# Changes to a nanobody against RNA 2',3'-cyclic phosphodiesterase

The target is a bacterial RNA 2',3'-cyclic phosphodiesterase: MSLPCNPEGLRRLFLAVWPADAECRQLAELAANVAGRRRVRDANLHLTLVFLDATDAERLAAYETALAGLMVPTLVLILDRYGYWPRSRILWLGCSETPPALVDLVADLHRRLRGCGFSPEQRAFQAHVTLARNFPGPAPKQAPTASVHWPIEEVALVESLQGETGSYYRVVRSWPAGCSGG

The starting nanobody, numbered sequentially along its chain: DVQLVESGGGLVQPGGSLRLSCAASGFTFSDYFMSWFRQAPGKEREFIGAISGSGGNTYYAVSEKGRFTISRDNSKNTLYLQMNSLRPEDTAVYYCAARLSFPGDPGGDEKDYWGQGTLVTVSS

Predicted starting complex, target first:
């Protein structure tokens, strides 16, 4: 029996950073080289910060209030290593050194969301971009042929939706990265 | 192998209470978002409530708010549904469902696991 797990009235939401076209193309090329047909669609490449999951309208309003005034740091991610999670069978690209500003951003998101009753994940944050699903493993032993340098321009609130060919995503709203003038 | 087994269903009079259990095995229970659904004869399966892997976040269908309470005990790998003030229209097969709530990636292609269901009949 095939029934959706995302029930009516609840939206599957997450906070993420989304690549611009240039970074997306670089990520897509790496994914194609190592995973071929198992690779994530170009449009789905992203880096998740917080998984909110099932969210009703009341919770969404509370989250948006908690995130009002969010300061998004200006930083550049350098994605330069492969990783693999055997349990979920996900091949991913990550950082040899996770920027402290990114770690602090995730901590700030968690703090704000706890303030409105959300219980963040217990596991430590692992910065990654999923390159492929249902990947048999192991991760490539060689480093990627080129690092992806990804300037962060915003944090997005994103909805995960189900289509006939798998998941697709829709940006609900965003918070731009600040500079000293703004 | 992943298994979800519901229990606690049966015949109950209107106004009564019933507690359903869903015993889980074959996975790390606390990593899974858990849900209750029900399906009355001739109707589509409908959502009742859900609970995050840690138990810190609960969600309810608007129509069921106030009568039903979802909870979990991660030390016993068990999901619960407490149903109070039962009515004949609550008669249905009740199912628990699980999906991975934490890979750090909301890919949406995670396999859903379903139990076989437990019948609840509310009738005088």

Every structure here, and every gain, loss or tie in binding, is computed rather than measured.

## 1. Gly107

Relative to the starting design, threonine in place of Gly107 does not appreciably alter the predicted association. This CDR3 glycine makes a backbone hydrogen bond to target Ser167, whereas threonine finds no lasting partner. New hydrogen bonds from binder Ser54 to target Glu121 may offset the loss. The starting design remains the baseline.

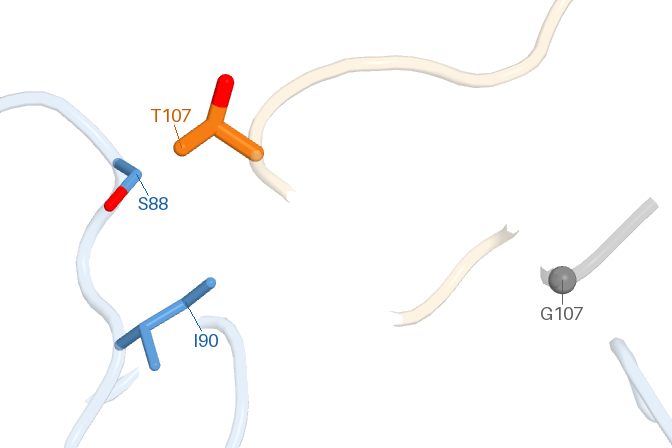
Threonine (orange) in place of Gly107 (gray) near target Ser88 and Ile90 (blue), with the old binder laid onto the new pose. Only one of the repeated predictions is pictured each time, with dashes for its possible hydrogen bonds; the description keeps to bonds found in a majority of the models.

## 2. Phe33 and Gly108

Histidine in place of Phe33, with serine in place of Gly108, is predicted to harm binding. In the baseline, Phe33 of CDR1 rests against target Asp53 and Ala54, and the backbone of Gly108 in CDR3 hydrogen-bonds to target Gln162. The mutant cannot be placed reliably on the target, so its contacts offer no explanation. Neither change is kept.

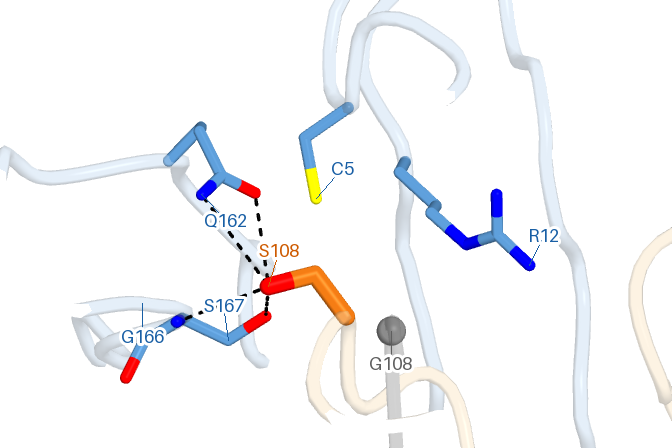
Serine in place of Gly108, with target Cys5, Arg12, Gln162, Gly166 and Ser167.

## 3. Thr58

With valine in place of Thr58, predicted affinity holds. This CDR2 position hydrogen-bonds to target Arg59 through its backbone, which valine also does, so the threonine hydroxyl appears dispensable. Binder Asp31 loses its salt bridge to target Arg87 at no evident cost. The baseline keeps threonine.

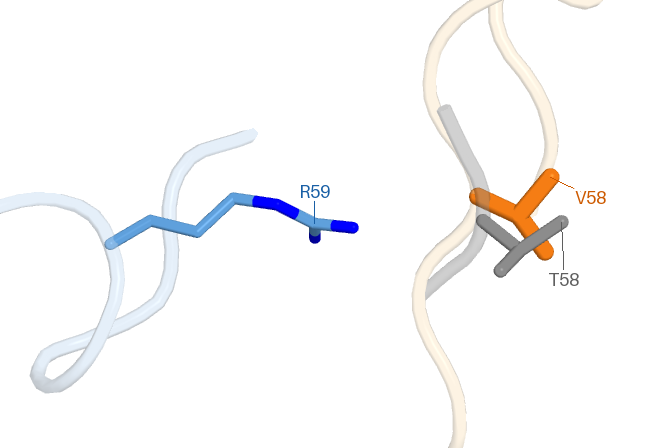
Valine in place of Thr58, beside target Arg59.

## 4. Thr28

Glutamine in place of Thr28, in CDR1, has a neutral influence on modelled binding. Threonine only grazes target Arg87, while the longer glutamine lies against it. The added contact brings no clear advantage, and the change is not carried forward.

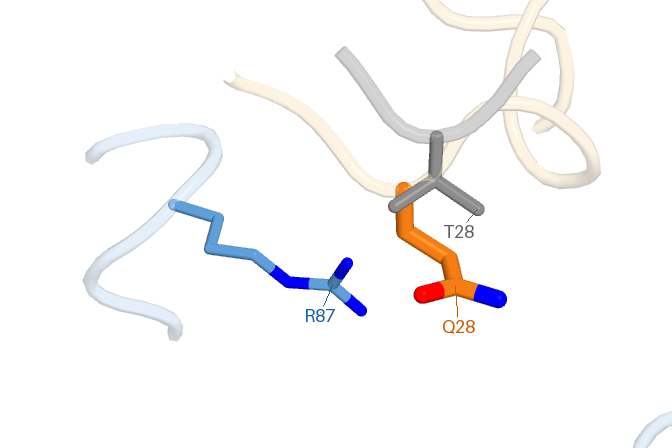
Glutamine in place of Thr28, beside target Arg87.

## 5. Glu110 and Asp112

With aspartate in place of Glu110 and tyrosine in place of Asp112, both in CDR3, interaction with the target is expected to be favored. Glu110 hardly reaches target Arg12, but the shorter aspartate forms a salt bridge with it. Asp112 lies against target Cys5, whereas tyrosine covers target Pro7 and Glu8 and hydrogen-bonds to the latter.

A ring suits the nonpolar surface of proline, and removing an acid near target Glu8 may also help. The two contributions cannot be separated, and both changes enter the baseline.

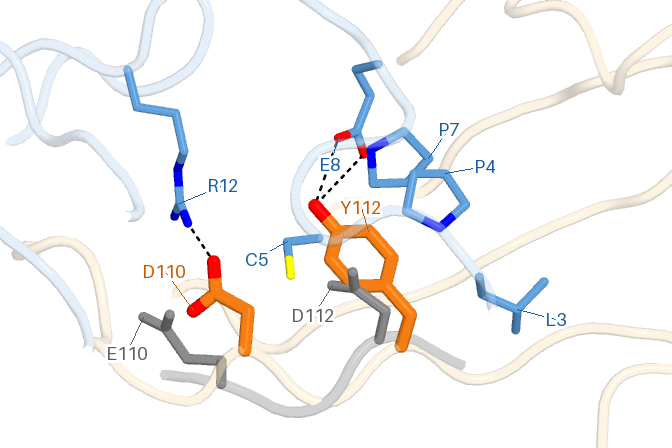
Tyrosine in place of Asp112 and aspartate in place of Glu110, with target Cys5, Pro7, Glu8 and Arg12.

## 6. Gly104

Histidine in place of Gly104 shifts predicted binding favorably, and by a large margin. Lacking a side chain, this CDR3 glycine only brushes target Thr48 and Phe51. Histidine sits against target Phe51 and Glu121, and its polar ring plausibly suits a space bordered by an aromatic group and an acid.

Nearby, binder Phe102 gains contact with target Glu121, and binder Pro106 gains a backbone hydrogen bond to target Ser160. Binder Asp105 trades a hydrogen bond to target Thr130 for packing against Ile90. This mutant becomes the baseline.

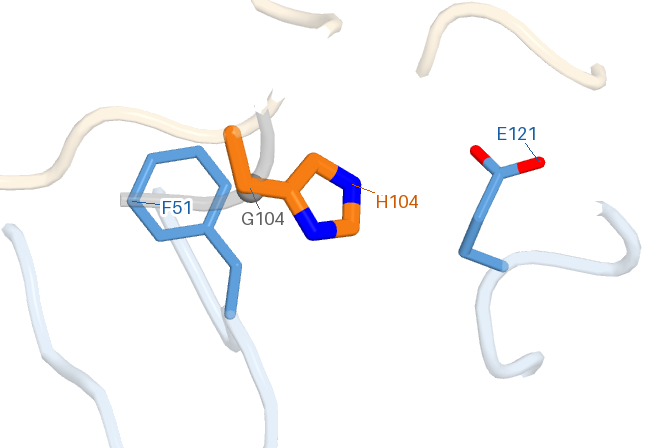
Histidine in place of Gly104, with target Phe51 and Glu121.

## 7. His104, Gly108 and Asp110

Relative to the baseline, tyrosine in place of His104, methionine in place of Gly108 and glutamate in place of Asp110 weaken the predicted association. Tyrosine stays on target Phe51 but exchanges Glu121 for Thr48. Methionine, like glycine, makes only glancing contacts, and glutamate preserves the salt bridge to target Arg12. Losing the Glu121 contact may matter, but no single change can be blamed. All three are dropped.

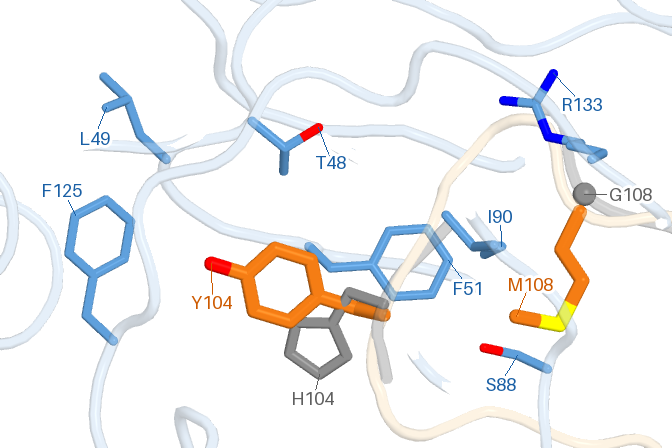
Tyrosine in place of His104 and methionine in place of Gly108, with target Thr48, Phe51, Ile90 and Arg133.

## 8. Gly56

Phenylalanine in place of Gly56 is predicted to be very harmful to binding. The ring settles against target Ser119, which this CDR2 glycine scarcely meets. However, neighboring binder Asn57 loses its packing against target Phe118 and Ser119, along with its hydrogen bond to the Ser119 backbone. The added bulk probably displaces a more useful neighbor or distorts the turn. Glycine stays.

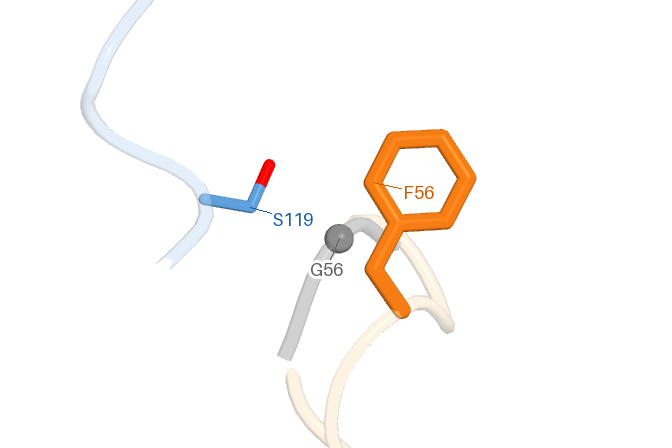
Phenylalanine in place of Gly56, beside target Ser119.

## 9. Ser30, Tyr59 and Ser101

With glutamine in place of Ser30, methionine in place of Tyr59 and tyrosine in place of Ser101, predicted affinity falls steeply. In CDR2, methionine still contacts target Leu10, Ala54 and Arg59, but tyrosine's hydrogen bond to the Ala54 backbone is gone. In CDR1, position 30 loses a faint contact with target Arg123, while Tyr101 in CDR3 adds packing against target Phe51 and Asp53. The missing hydrogen bond is one plausible cause, though it is not isolated. The baseline stands.

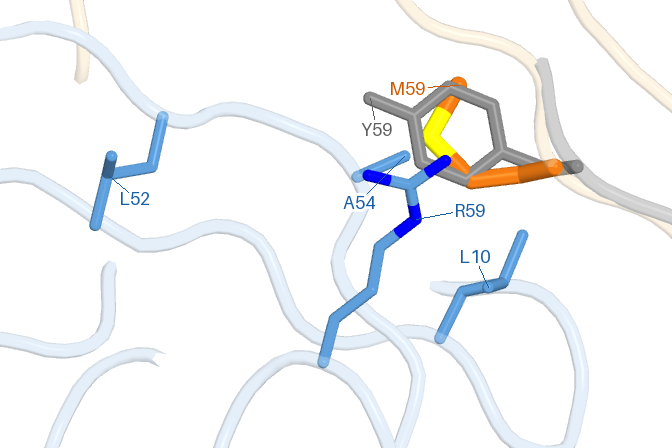
Methionine in place of Tyr59, with target Leu10, Leu52, Ala54 and Arg59.

## 10. Tyr59, Pro106 and Tyr112

Leucine in place of Tyr59, isoleucine in place of Pro106 and threonine in place of Tyr112 strongly disfavor modelled binding. Leucine keeps tyrosine's packing partners without the hydrogen bond to target Ala54. Isoleucine leaves proline's seat on target Phe14, Thr48 and Phe51, and its backbone bonds to target Arg133 instead of Ser160. Threonine lets go of target Pro7 and Glu8. With three sites disturbed and the pose shifted, the cost may be shared. None is kept.

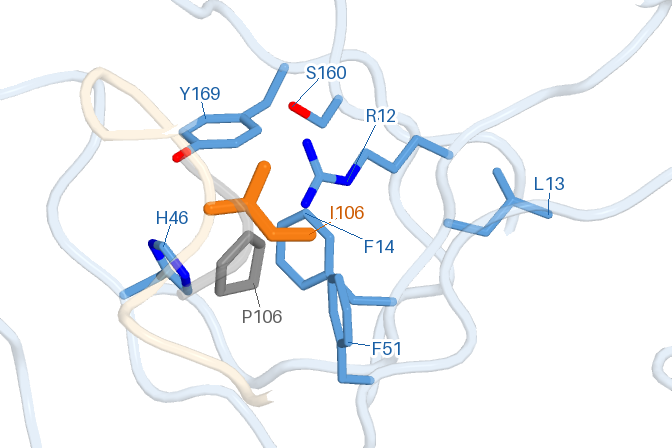
Isoleucine in place of Pro106, with target Phe14, His46, Phe51, Ser160 and Tyr169.

## 11. His104 and Asp110

With tyrosine in place of His104 and glutamate in place of Asp110, interaction is expected to be disfavored. The salt bridge to target Arg12 survives, but tyrosine contacts target Phe51 without Glu121. Binder Pro106 and Gly107 also lose backbone hydrogen bonds to target Ser160 and Tyr169, respectively. This is mutant 7 without its methionine, so the remaining pair is enough to set the design back. The baseline is unchanged.

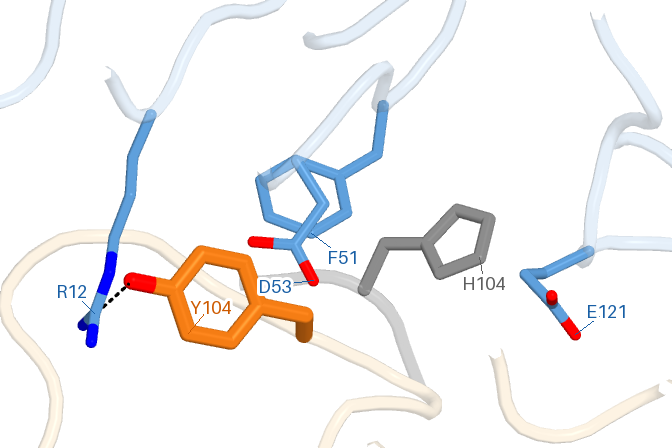
Tyrosine in place of His104, with target Arg12, Phe51, Asp53 and Glu121.

## 12. Ser101 and Pro106

Phenylalanine in place of Ser101 and aspartate in place of Pro106 shift predicted binding sharply for the worse. Phenylalanine reaches target Phe51, Asp53 and Glu121, where serine makes little contact. Aspartate abandons proline's site for target Arg133, the pose moves, and binder Phe102 comes off target Glu121 and Arg123. A carboxylate likely suits the aromatic patch of target Phe14 and Phe51 poorly, although bulk at binder position 101 could contribute. Both changes are discarded.

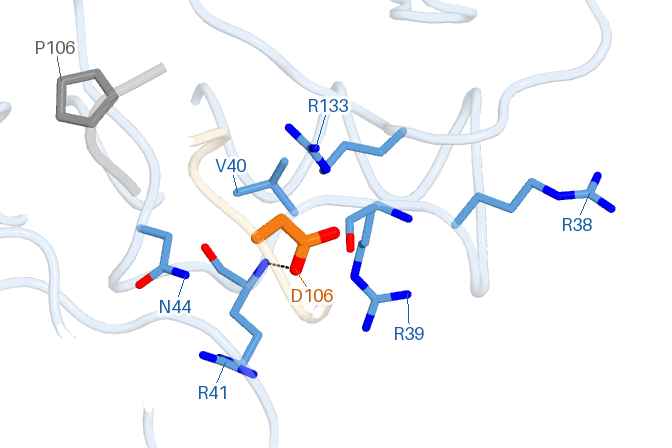
Aspartate in place of Pro106 near target Arg38, Arg39, Arg41 and Arg133, with the old binder laid onto the new pose.

## 13. Leu100, Phe102 and His104

Relative to the baseline, lysine in place of Leu100, aspartate in place of Phe102 and serine in place of His104 leave the predicted association about the same. Aspartate gives up phenylalanine's packing against target Glu121 and Arg123. Serine leaves histidine's partners for target Trp85 and a backbone hydrogen bond to target His128. Position 100, previously almost unengaged, bonds through its backbone to target Arg12, and binder Ser54 bonds to target Glu121. Gains and losses seem to cancel, and the baseline is retained.

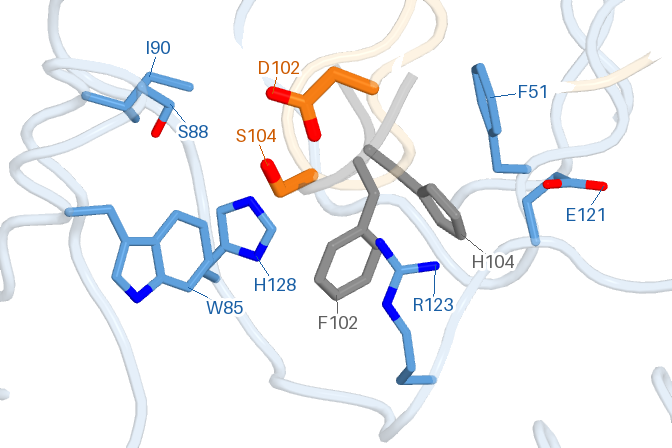
Serine in place of His104 and aspartate in place of Phe102, with target Phe51, Trp85, Glu121, Arg123 and His128.

## 14. Phe102

Proline in place of Phe102 is computed to be severely harmful to binding. Packing against target Glu121 and Arg123 disappears, leaving a slight touch on Phe51. Binder His104 also loses target Phe51, and binder Asp31 loses its salt bridge to target Arg123. Mutant 13 gives up the same phenylalanine without a net penalty, so proline's rigid backbone or the absence of compensating changes may explain the difference. Proline is not adopted.

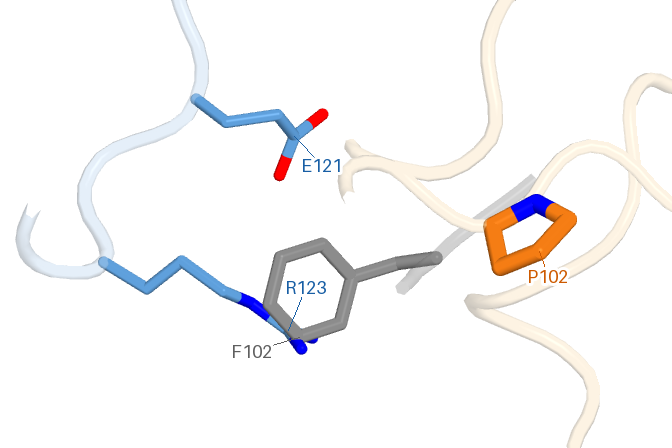
Proline in place of Phe102, with target Glu121 and Arg123.

## 15. Tyr59, Pro106 and Gly107

With phenylalanine in place of Tyr59, glycine in place of Pro106 and serine in place of Gly107, predicted affinity drops far below the baseline. Phenylalanine preserves the packing but, lacking a hydroxyl, loses the bond to target Ala54. Glycine keeps the backbone bond to target Ser160 while vacating Phe14, Thr48 and Phe51. Serine exchanges backbone bonds to target Ser167 and Tyr169 for a hydrogen bond to Arg133. The pose shifts, as in the other mutants lacking Pro106, which suggests that proline helps seat the loop. Nothing carries forward.

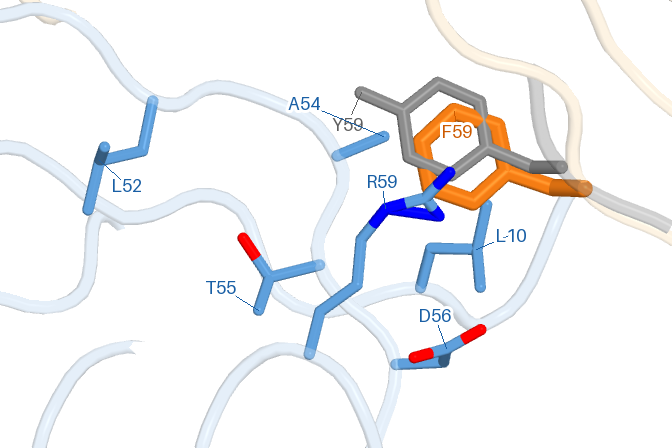
Phenylalanine in place of Tyr59, with target Leu10, Leu52, Ala54 and Arg59.

## 16. Phe33

Asparagine in place of Phe33, in CDR1, disfavors modelled binding. The baseline's ring lies against target Glu8 and Ala54, whereas the smaller, polar asparagine merely skims Asp53. The pose shifts, binder Ser35 loses its hydrogen bond to target Glu8, and framework Phe37 separates from target Pro7 and Glu8. The ring probably helps hold this stretch of the target against the nanobody, and it stays.

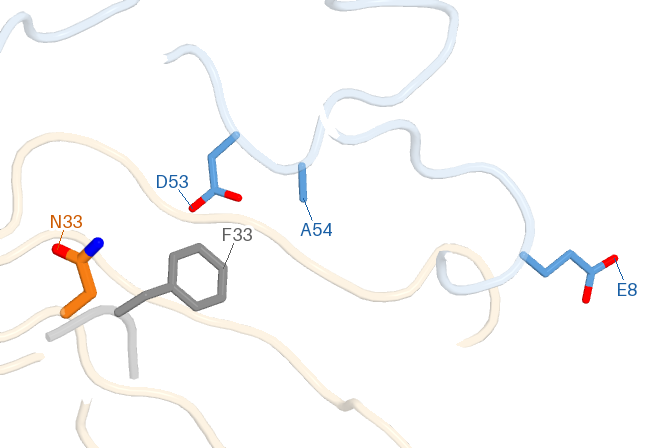
Asparagine in place of Phe33, with target Glu8, Asp53 and Ala54.

## 17. Phe102, His104 and Gly108

With aspartate in place of Phe102, tyrosine in place of His104 and methionine in place of Gly108, interaction is expected to be favored. Aspartate replaces phenylalanine's packing with a salt bridge to target Arg123. Tyrosine leaves target Phe51 and Glu121 to lie against Trp85, Gln126 and His128. It hydrogen-bonds to the backbone of target Ala124, and its own backbone bonds to His128. Position 108 goes from marginal contact to backbone hydrogen bonds with target Arg12 and Gln162.

Mutant 7 also carries Tyr104 and Met108, but alongside Phe102 and Glu110, and there tyrosine stays on target Phe51. Aspartate at 102, at 110 or at both may therefore let it reach the new site. All three changes are kept.

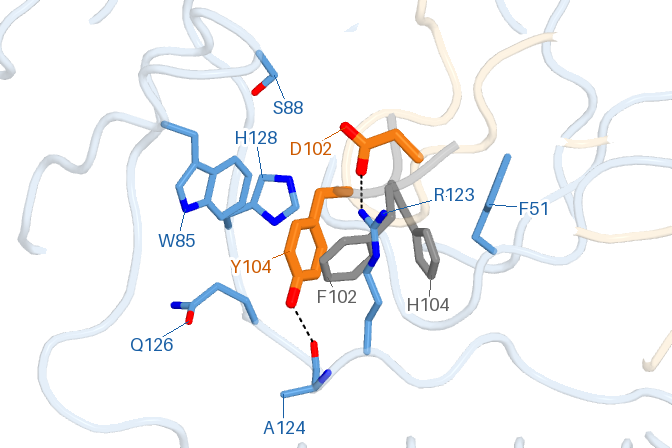
Tyrosine in place of His104 and aspartate in place of Phe102, with target Trp85, Arg123, Ala124, Gln126 and His128.

## What the target favors

Mutant 17 is the best design overall, with a confidently modelled interface and far better predicted binding than the start. It carries Asp102, Tyr104, Met108, Asp110 and Tyr112, all in CDR3.

Its sequence: DVQLVESGGGLVQPGGSLRLSCAASGFTFSDYFMSWFRQAPGKEREFIGAISGSGGNTYYAVSEKGRFTISRDNSKNTLYLQMNSLRPEDTAVYYCAARLSDPYDPGMDDKYYWGQGTLVTVSS

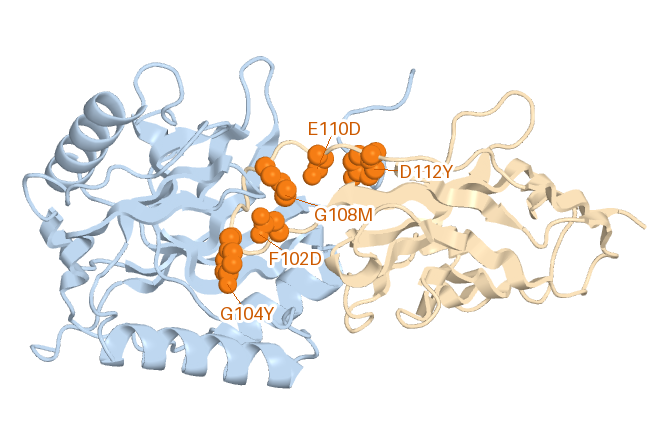
The final complex, with the target pale blue, the binder pale orange and side chains that differ from the start as orange spheres.

The predictions favor a CDR3 that pairs acids with the target's arginines: binder Asp102 with Arg123, Asp105 with Arg133 and Asp110 with Arg12. They also favor rings on the target's ring-bearing surfaces, with binder Pro106 against Phe14 and Phe51, and binder Tyr112 against Pro7. Histidine at binder position 104 gives the only gain traced to a single change. Tyrosine there appears to depend on its neighbors, accompanying a gain only when it reaches target Trp85 and His128.

Outside CDR3, the models favor an aromatic Phe33 against target Glu8 and Ala54, and a small Gly56 that leaves binder Asn57 engaged. They also appear to favor Tyr59 for its hydrogen bond to target Ala54, although Tyr59 and Pro106 are only ever replaced alongside other changes.

The predictions argue against proline at binder position 102, phenylalanine at 56 and, less certainly, large aromatics at 101. A bulkier side chain can add contacts of its own and still lower predicted affinity when its neighbors lose theirs.